Target, an aspartyl protease from an Acidobacteriota bacterium: MGLFKSKLAVWNPASPARVEELELLVDTGASYSWFLRQRIEALGIRPTGRMQFRTIDGRVLEREVAPVFVRSDGHVGGDTIVVAESGDAEVLGAHTVESLGLAADPVQKKLIPTVGMALTGMIKD

Starting binder, a 118-residue nanobody: QVKLEESGGGLVQAGGSLRLSCAASGRFFSSYSMGWFRQTPGKERELVAAILSSGGSTHYADSVKGRFTISRDNAKSTVYLQMNSLKPEDTAVYYCAAERIPYPGFYWGPGTQVTVSS

Computed backbone of the complex, before any changes:
């Protein structure tokens, strides 16, 4: 279980007029975001490739991947996400959060601009 | 996240049996796929057996098929490895592992030694 959920607007780069809002568990320990197949299909997004995962049963697990544009609190980004199948959890992963120019703040339980975090680190001596 | 503790290892004669247990602490045990790996000195860990979170599907290394059985008890948050017809080459440290798709990586226990004497 992650620390908090966040809302994310998602749309198809090829058909930007339709925008879907998702509420996803933020887990920046996960590299990629996972969105359910039905959401990807509802947006008319075509998968563009596959990703492989090694599993405990010794098999290579493959999942389709798809391009999305995303927006959170006025920040816009773009990413390739993993198409989750029925039964998979949906998560907002680190790569998508970075594409938005944001970072997870577990104290405030929200996404915040990366510039604020970088300046905080740079100011310290 | 999930914390794992193995038990049931020890010394046994060839042809004998042992049952390993792996107790998991933490939430949502039923959502993890569980596995047993083993390691001998100087070699990498190798998969022995796995049991998936949904459906209970199992998979075994060829070297243990027909001799070892993995099972789980979700109410007790525990996974088991029944090891029958043990051979000296089964001697290793046995590790419990947990995996949650969609995330890469395993959670590991500290391991339990199994020694099979001829």
């Amino acid at each position: 279980m992650g620390l908090f959920k966040s809302k994310l607007a998602v749309w198809n780069p090829a058909s930007p007029a339709r925008v879907e809002e998702l509420e996803l568990l933020v887990d920046t320990g996960a590299s990629y975001s996972w969105f359910l197949r039905q959401r990807i299909e509802a947006l008319g997004i075509r998968p563009t490739g596959r990703m492989q995962f090694r599993t405990i049963d010794g098999r290579v697990l493959e999942r389709e991947v798809a391009p999305v544009f995303v927006r959170s609190d006025g920040h816009v980004g773009g990413d390739t996400i993993v198409v989750a199948e029925s039964g998979d959890a949906e998560v907002l992963g680190a790569h998508t959060v970075e594409s938005l120019g944001l970072a997870a703040d577990p104290v405030q339980k929200k996404l915040i601009p990366t510039v604020g975090m970088a300046l905080t680190g740079m100011i310290k001596d | 996240q999930v914390k794992l503790e193995e038990s049931g290892g020890g010394l046994v004669q060839a042809g004998g049996s042992l049952r390993l247990s792996c107790a998991a602490s933490g939430r949502f045990f039923s959502s993890y796929s569980m596995g047993w790996f083993r390691q001998t000195p100087g070699k990498e860990r190798e998969l022995v057996a796995a049991i998936l979170s949904s459906g209970g599907s199992t998979h075994y290394a060829d070297s243990v098929k027909g001799r070892f059985t993995i099972s789980r008890d979700n109410a007790k948050s525990t996974v088991y490895l029944q090891m029958n017809s043990l051979k000296p080459e089964d001697t290793a440290v046995y590790y419990c592992a947990a995996e949650r798709i969609p995330y890469p990586g395993f959670y590991w226990g500290p391991g339990t030694q199994v020694t099979v004497s001829s």

The target site comprised strands bearing Leu25, Trp34, Phe53 to Thr55, Arg59 and Leu61, and loops bearing Leu3, Asp27, Ile56, Asp57, Ser86 to Ala89 and Val91, among other residues. Numbering is sequential along each chain and follows no antibody scheme. All structures and effects on binding were computed predictions, not measurements.

Variant 1 changed Ala97 to Phe and Tyr103 to Glu in the binder's CDR3. The starting nanobody could not be placed reliably on the target, so its contacts were unknown. Introducing the pair decreased predicted affinity, and the pose remained uncertain.

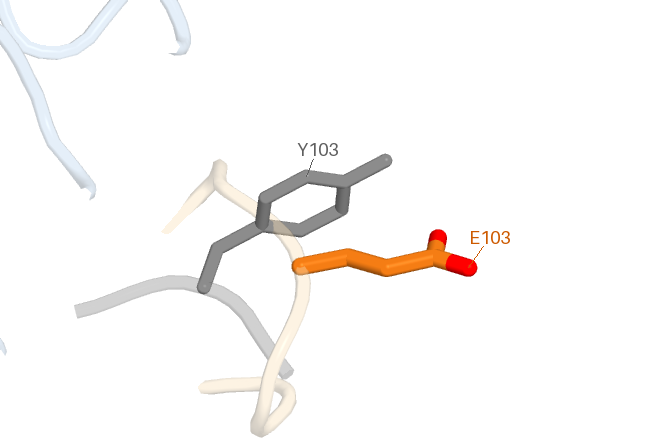
Tyr103 to Glu, with the old binder laid onto the new pose and no target residue near enough to draw (in close-ups, old side chains are gray, new ones orange and target residues blue). These views use one predicted model apiece and draw its polar contacts as dashes; the text follows the consensus of the predictions, so the two can differ.

Variant 2 changed Met34 to Val in CDR1 and Ala50 to Gln in CDR2. With these mutations, modelled binding stayed about the same. No dependable pose emerged, and the starting sequence remained the working design.

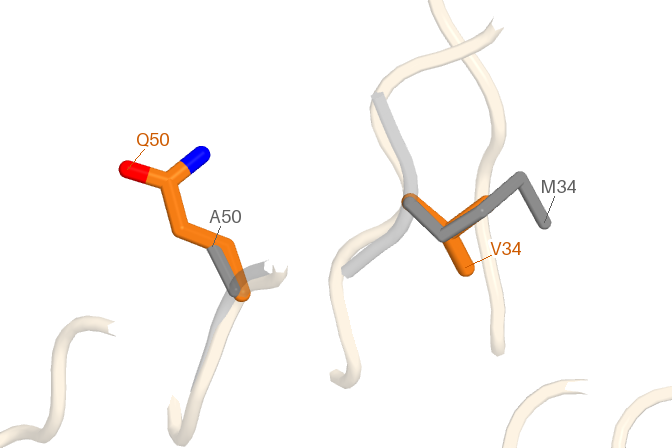
Ala50 to Gln and Met34 to Val, with the old binder laid onto the new pose and no target residue in range.

Variant 3 combined Ser33 to Glu in CDR1 with Ala50 to Gly and Leu52 to Ile in CDR2. When these were put in, predicted affinity fell. There were no trustworthy contacts to explain why.

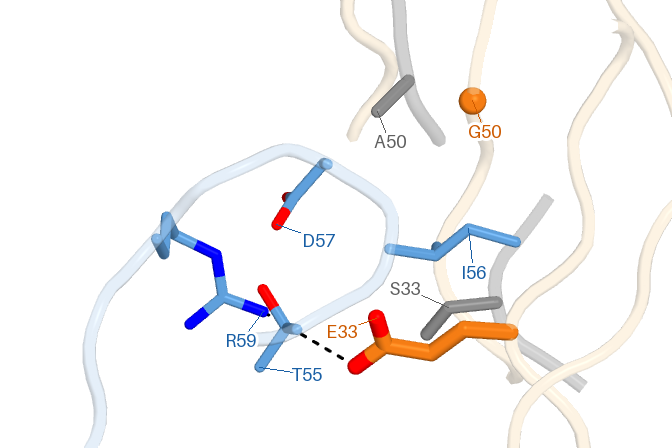
Ser33 to Glu and Ala50 to Gly, with target Thr55, Ile56, Asp57 and Arg59.

Variant 4 changed Arg27 to Phe in CDR1, and both Ile101 and Tyr103 to Leu in CDR3. Introducing them lowered computed affinity, again with a placement too uncertain to interpret.

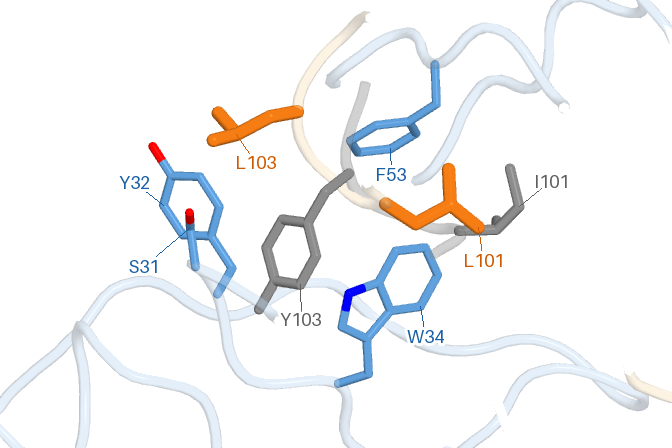
Tyr103 to Leu and Ile101 to Leu, with the old binder laid onto the new pose beside target Ser31, Tyr32, Trp34 and Phe53.

Variant 5 changed Gly55 to Asp in CDR2 and Pro102 to Gln in CDR3. Predicted binding went up sharply, and this became the working design. In the now well-defined complex, Gln102 lay against target Trp34 and Val91 and hydrogen-bonded to the backbone of target Ala89, while Asp55 made no consistent contact. Glutamine offers hydrogen-bond donors that proline lacks and frees the loop backbone, making it the likelier contributor, although the mutations were not separated.

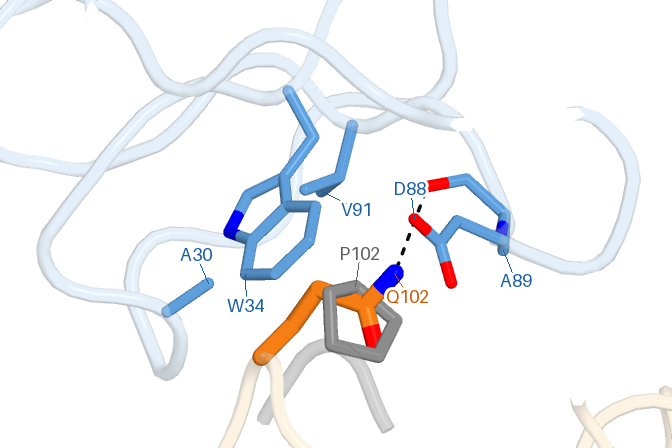
Pro102 to Gln, with target Trp34, Ala89 and Val91.

Variant 6 changed Ala50, which rested against target Asp57, to Met, and Gln102, the partner of target Trp34, Ala89 and Val91, to Tyr. When both were made, predicted affinity fell steeply. The binder lost its defined pose, perhaps because one or both larger side chains did not fit.

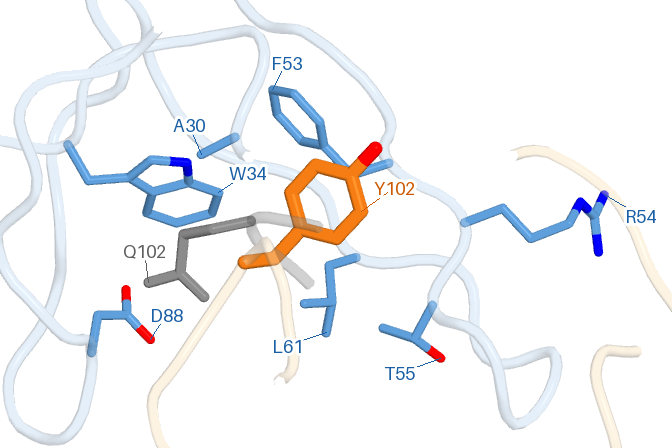
Gln102 to Tyr, with target residues including Trp34, Phe53 and Asp88.

Variant 7 changed Glu99 to Gln and Ile101 to Leu in CDR3. Glu99 had contacted target Thr55 and Ile56, hydrogen-bonding to the latter's backbone, and Ile101 had touched target Trp34. Introducing the pair greatly increased predicted affinity, and both were carried forward. Gln99 kept those contacts and added a hydrogen bond to the backbone of target Arg54, while Leu101 reached target Phe53 as well as Trp34. An amide can donate to a backbone carbonyl where a carboxylate cannot, and leucine's more distant branch point may have suited the aromatic patch.

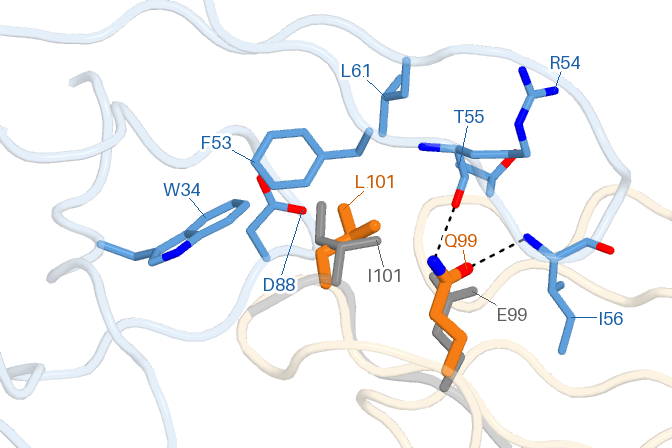
Ile101 to Leu and Glu99 to Gln, with target Trp34, Phe53, Arg54 and Ile56.

Variant 8 changed CDR1 Phe28, which lay against target Leu3 and Leu25, to Thr, and reverted two residues bonded to the target backbone, Gln99 to Glu and Gln102 to Pro. Modelled binding went down sharply, and no reliable pose remained. Losing a hydrophobic contact and two amides could explain this, though their shares were unresolved.

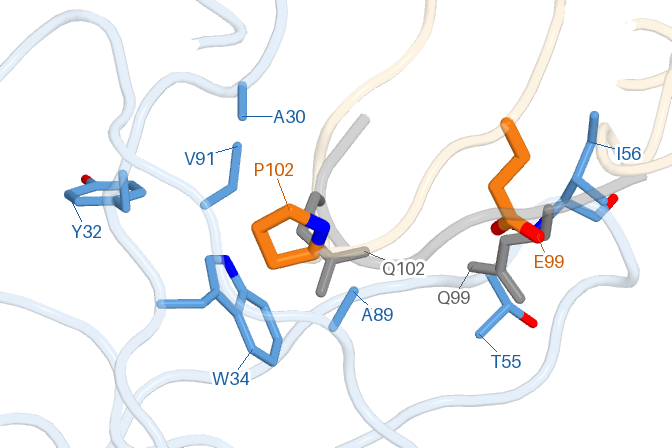
Gln102 to Pro and Gln99 to Glu, with target Trp34, Thr55, Ile56 and Ala89.

Variant 9 changed Ser54 to Asp and Asp55 to Gly in CDR2, and Gly105 to Ser in CDR3. Ser54 had grazed target Ser86 and Gly87, and the others had no stable partner. When these were put in, predicted affinity fell. None of the new residues engaged the target consistently. Binder Gln1 gained a contact with target Met1 and binder Gln102 lost target Val91, so the effect may have been indirect.

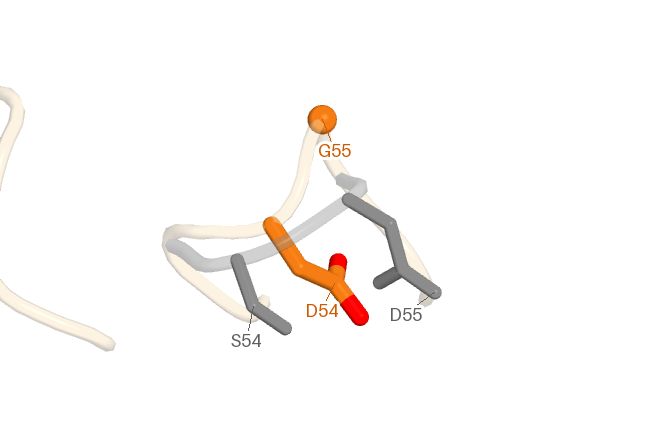
Ser54 to Asp and Asp55 to Gly, with no target residue near enough to draw.

Variant 10 changed Leu52 to Asn, Ala98 to Leu and Gln99 to Thr. Leu52 had leaned on target Asp57, Ala98 had brushed target Ile56, and Gln99 had made two bonds to the target backbone. Introducing the three greatly decreased computed affinity. Asn52 hydrogen-bonded to target Asp57, but Leu98 found no steady partner and Thr99 kept only packing against target Ile56, probably being too short for the backbone bonds. Despite some new packing elsewhere, binder Ala50 lost target Asp57, binder Leu101 lost target Phe53, and binder Tyr103 lost its hydrogen bond to target Asp27.

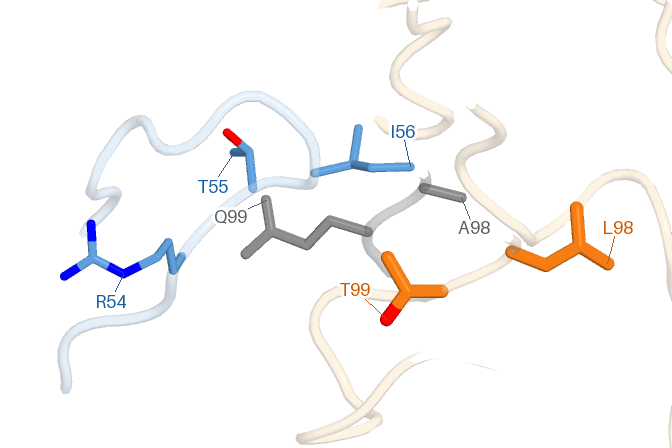
Gln99 to Thr and Ala98 to Leu, with target Arg54, Thr55 and Ile56.

Variant 11 changed Met34, which only skimmed target Ile56, to Phe, and CDR3 Phe106, which packed against that residue, to Pro. Predicted binding went down. Both new side chains merely grazed Ile56, suggesting that the ring at 106 had provided useful hydrophobic cover. Binder Arg100 also lost its salt bridge to target Asp27, although binder His59 gained a hydrogen bond to target Arg59.

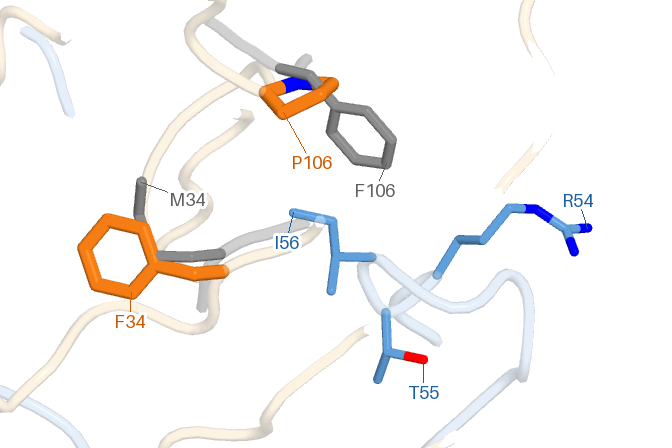
Phe106 to Pro and Met34 to Phe, with target Arg54, Thr55 and Ile56.

Variant 12 changed Gly35 to Asp in CDR1, Leu52 to Phe and Leu101 to Phe. Gly35 had been at the edge of target Ile56, Leu52 against target Asp57, and Leu101 against target Trp34 and Phe53. When these were made, predicted affinity fell steeply and the pose became uncertain. A charge beside Ile56 or crowding of the aromatic patch may have been responsible.

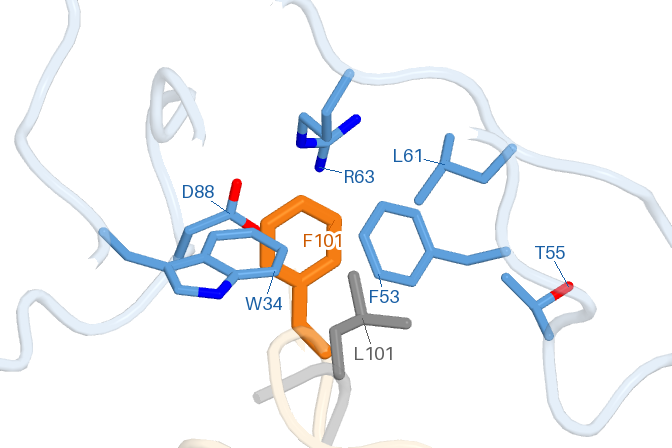
Leu101 to Phe, with the variant laid onto the earlier pose beside target Trp34, Phe53 and Leu61.

Variant 13 changed Leu52, beside target Asp57, to Arg, and Gln102, bonded to target Ala89, to Pro. Introducing the pair greatly reduced modelled affinity. Arg52 formed a salt bridge with Asp57 but also pressed against the like-charged target Arg59. Pro102 touched target Trp34, Ala89 and Val91 without the hydrogen bond. Among other shifts, binder Arg100 traded its salt bridge to target Asp27 for contacts with target Gly87 and Ala89. Repulsion and the lost polar bonds plausibly outweighed the gains.

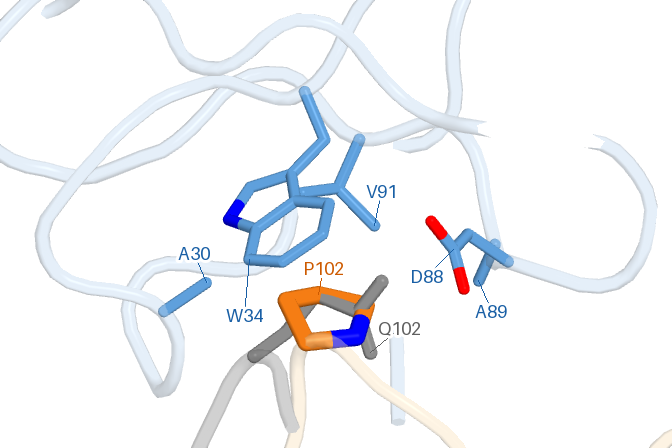
Gln102 to Pro, with target Trp34, Ala89 and Val91.

Variant 14 changed Leu52 to Phe, Ser54 to Gln and Ala97 to Leu. Leu52 had contacted target Asp57, whereas Ser54 had scarcely reached target Ser86 and Gly87, and Ala97 had scarcely reached target Ile56. Predicted binding went up, and this became the working design. Phe52 stayed on Asp57, Gln54 made only glancing contacts, and Leu97 packed against Ile56. Elsewhere, binder Phe28 gained target Asp27 and binder Phe106 gained target Thr55, while binder Ala50, Gln99 and Gln102 each lost some packing. Fuller burial of Ile56 was a plausible cause, but no mutation was tested alone.

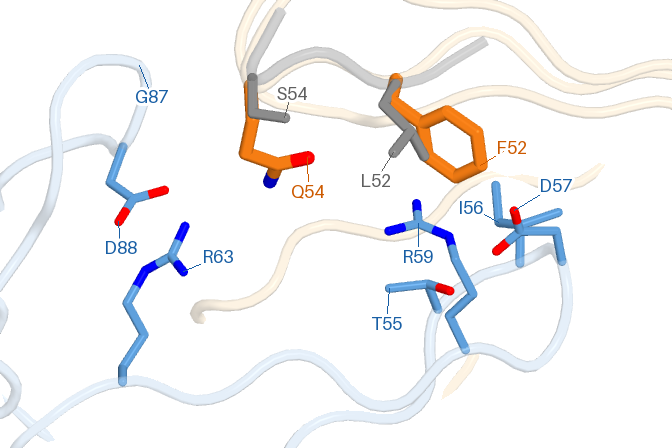
Leu52 to Phe and Ser54 to Gln, with target Asp57, Arg59, Arg63, Gly87 and Asp88.

Variant 15 changed Phe52, on target Asp57, to Ile, and Gln102, which touched target Trp34 and bonded to target Ala89, to Pro. When both were put in, computed affinity fell sharply. The binder could no longer be placed reliably, consistent with a need for the glutamine, although the β-branched Ile52 may have contributed.

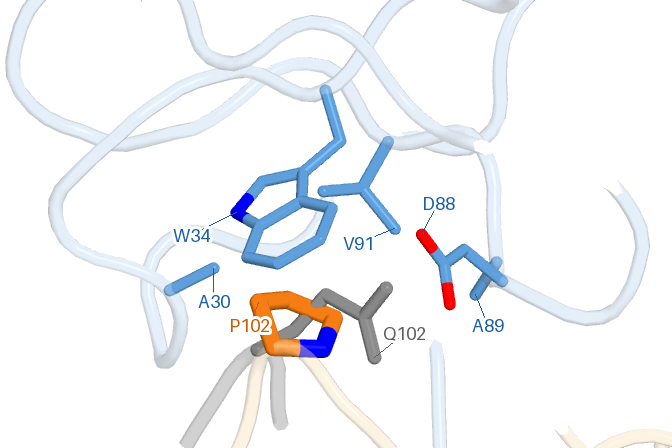
Gln102 to Pro, with target Ala30, Trp34, Asp88, Ala89 and Val91.

Variant 16 changed Ser33, which lightly touched target Ile56, to Asp, together with Phe52 to Leu beside target Asp57 and Gln102 to Pro beside target Trp34 and Ala89. Introducing these greatly decreased predicted affinity and left the pose undefined. Leu52 had been compatible with a defined pose earlier, so the proline or the new charge was the likelier cause.

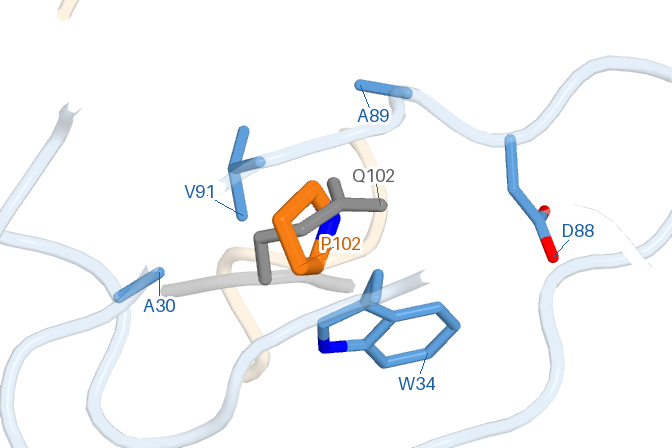
Gln102 to Pro, shown among target Ala30, Trp34, Asp88, Ala89 and Val91.

The best design was variant 14, predicted to bind far better than the start. It carried Leu52 to Phe, Ser54 to Gln, Gly55 to Asp, Ala97 to Leu, Glu99 to Gln, Ile101 to Leu and Pro102 to Gln.

Final sequence: QVKLEESGGGLVQAGGSLRLSCAASGRFFSSYSMGWFRQTPGKERELVAAIFSQDGSTHYADSVKGRFTISRDNAKSTVYLQMNSLKPEDTAVYYCLAQRLQYPGFYWGPGTQVTVSS

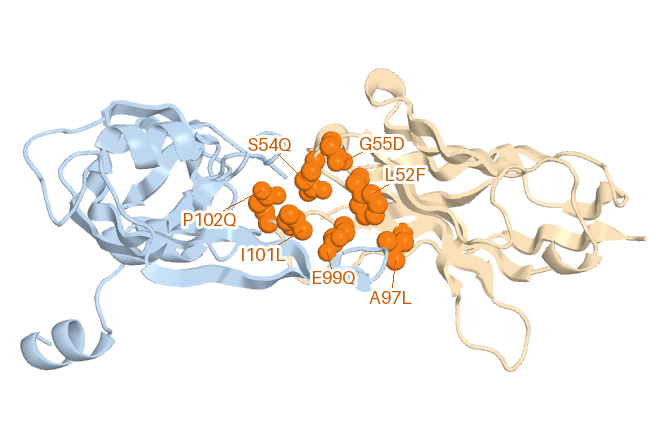
The final complex, with the target pale blue, the binder pale orange and side chains differing from the start as orange spheres.

The predictions favored an interface led by CDR3, with glutamines at binder positions 99 and 102 bonding to the target backbone at Arg54 and Ala89. They also favored hydrophobic enclosure of target Ile56, supplied by binder Leu97, Phe106, Ala50 and framework Phe37, and a leucine at 101 against target Trp34, Phe53 and Leu61. Target Asp27 took a salt bridge from binder Arg100 and a hydrogen bond from binder Tyr103. Binder Phe28 covered target Leu3 and Leu25, and binder Phe52, His59 and framework Leu47 lay around target Asp57.

The predictions disfavored variants with proline or tyrosine at 102, threonine or glutamate at 99, proline at 106, acidic residues at 33 or 35 near target Ile56, or arginine at 52 beside target Arg59. Because every variant combined mutations, these preferences remained inferences, of which keeping Gln102 was the most consistently supported.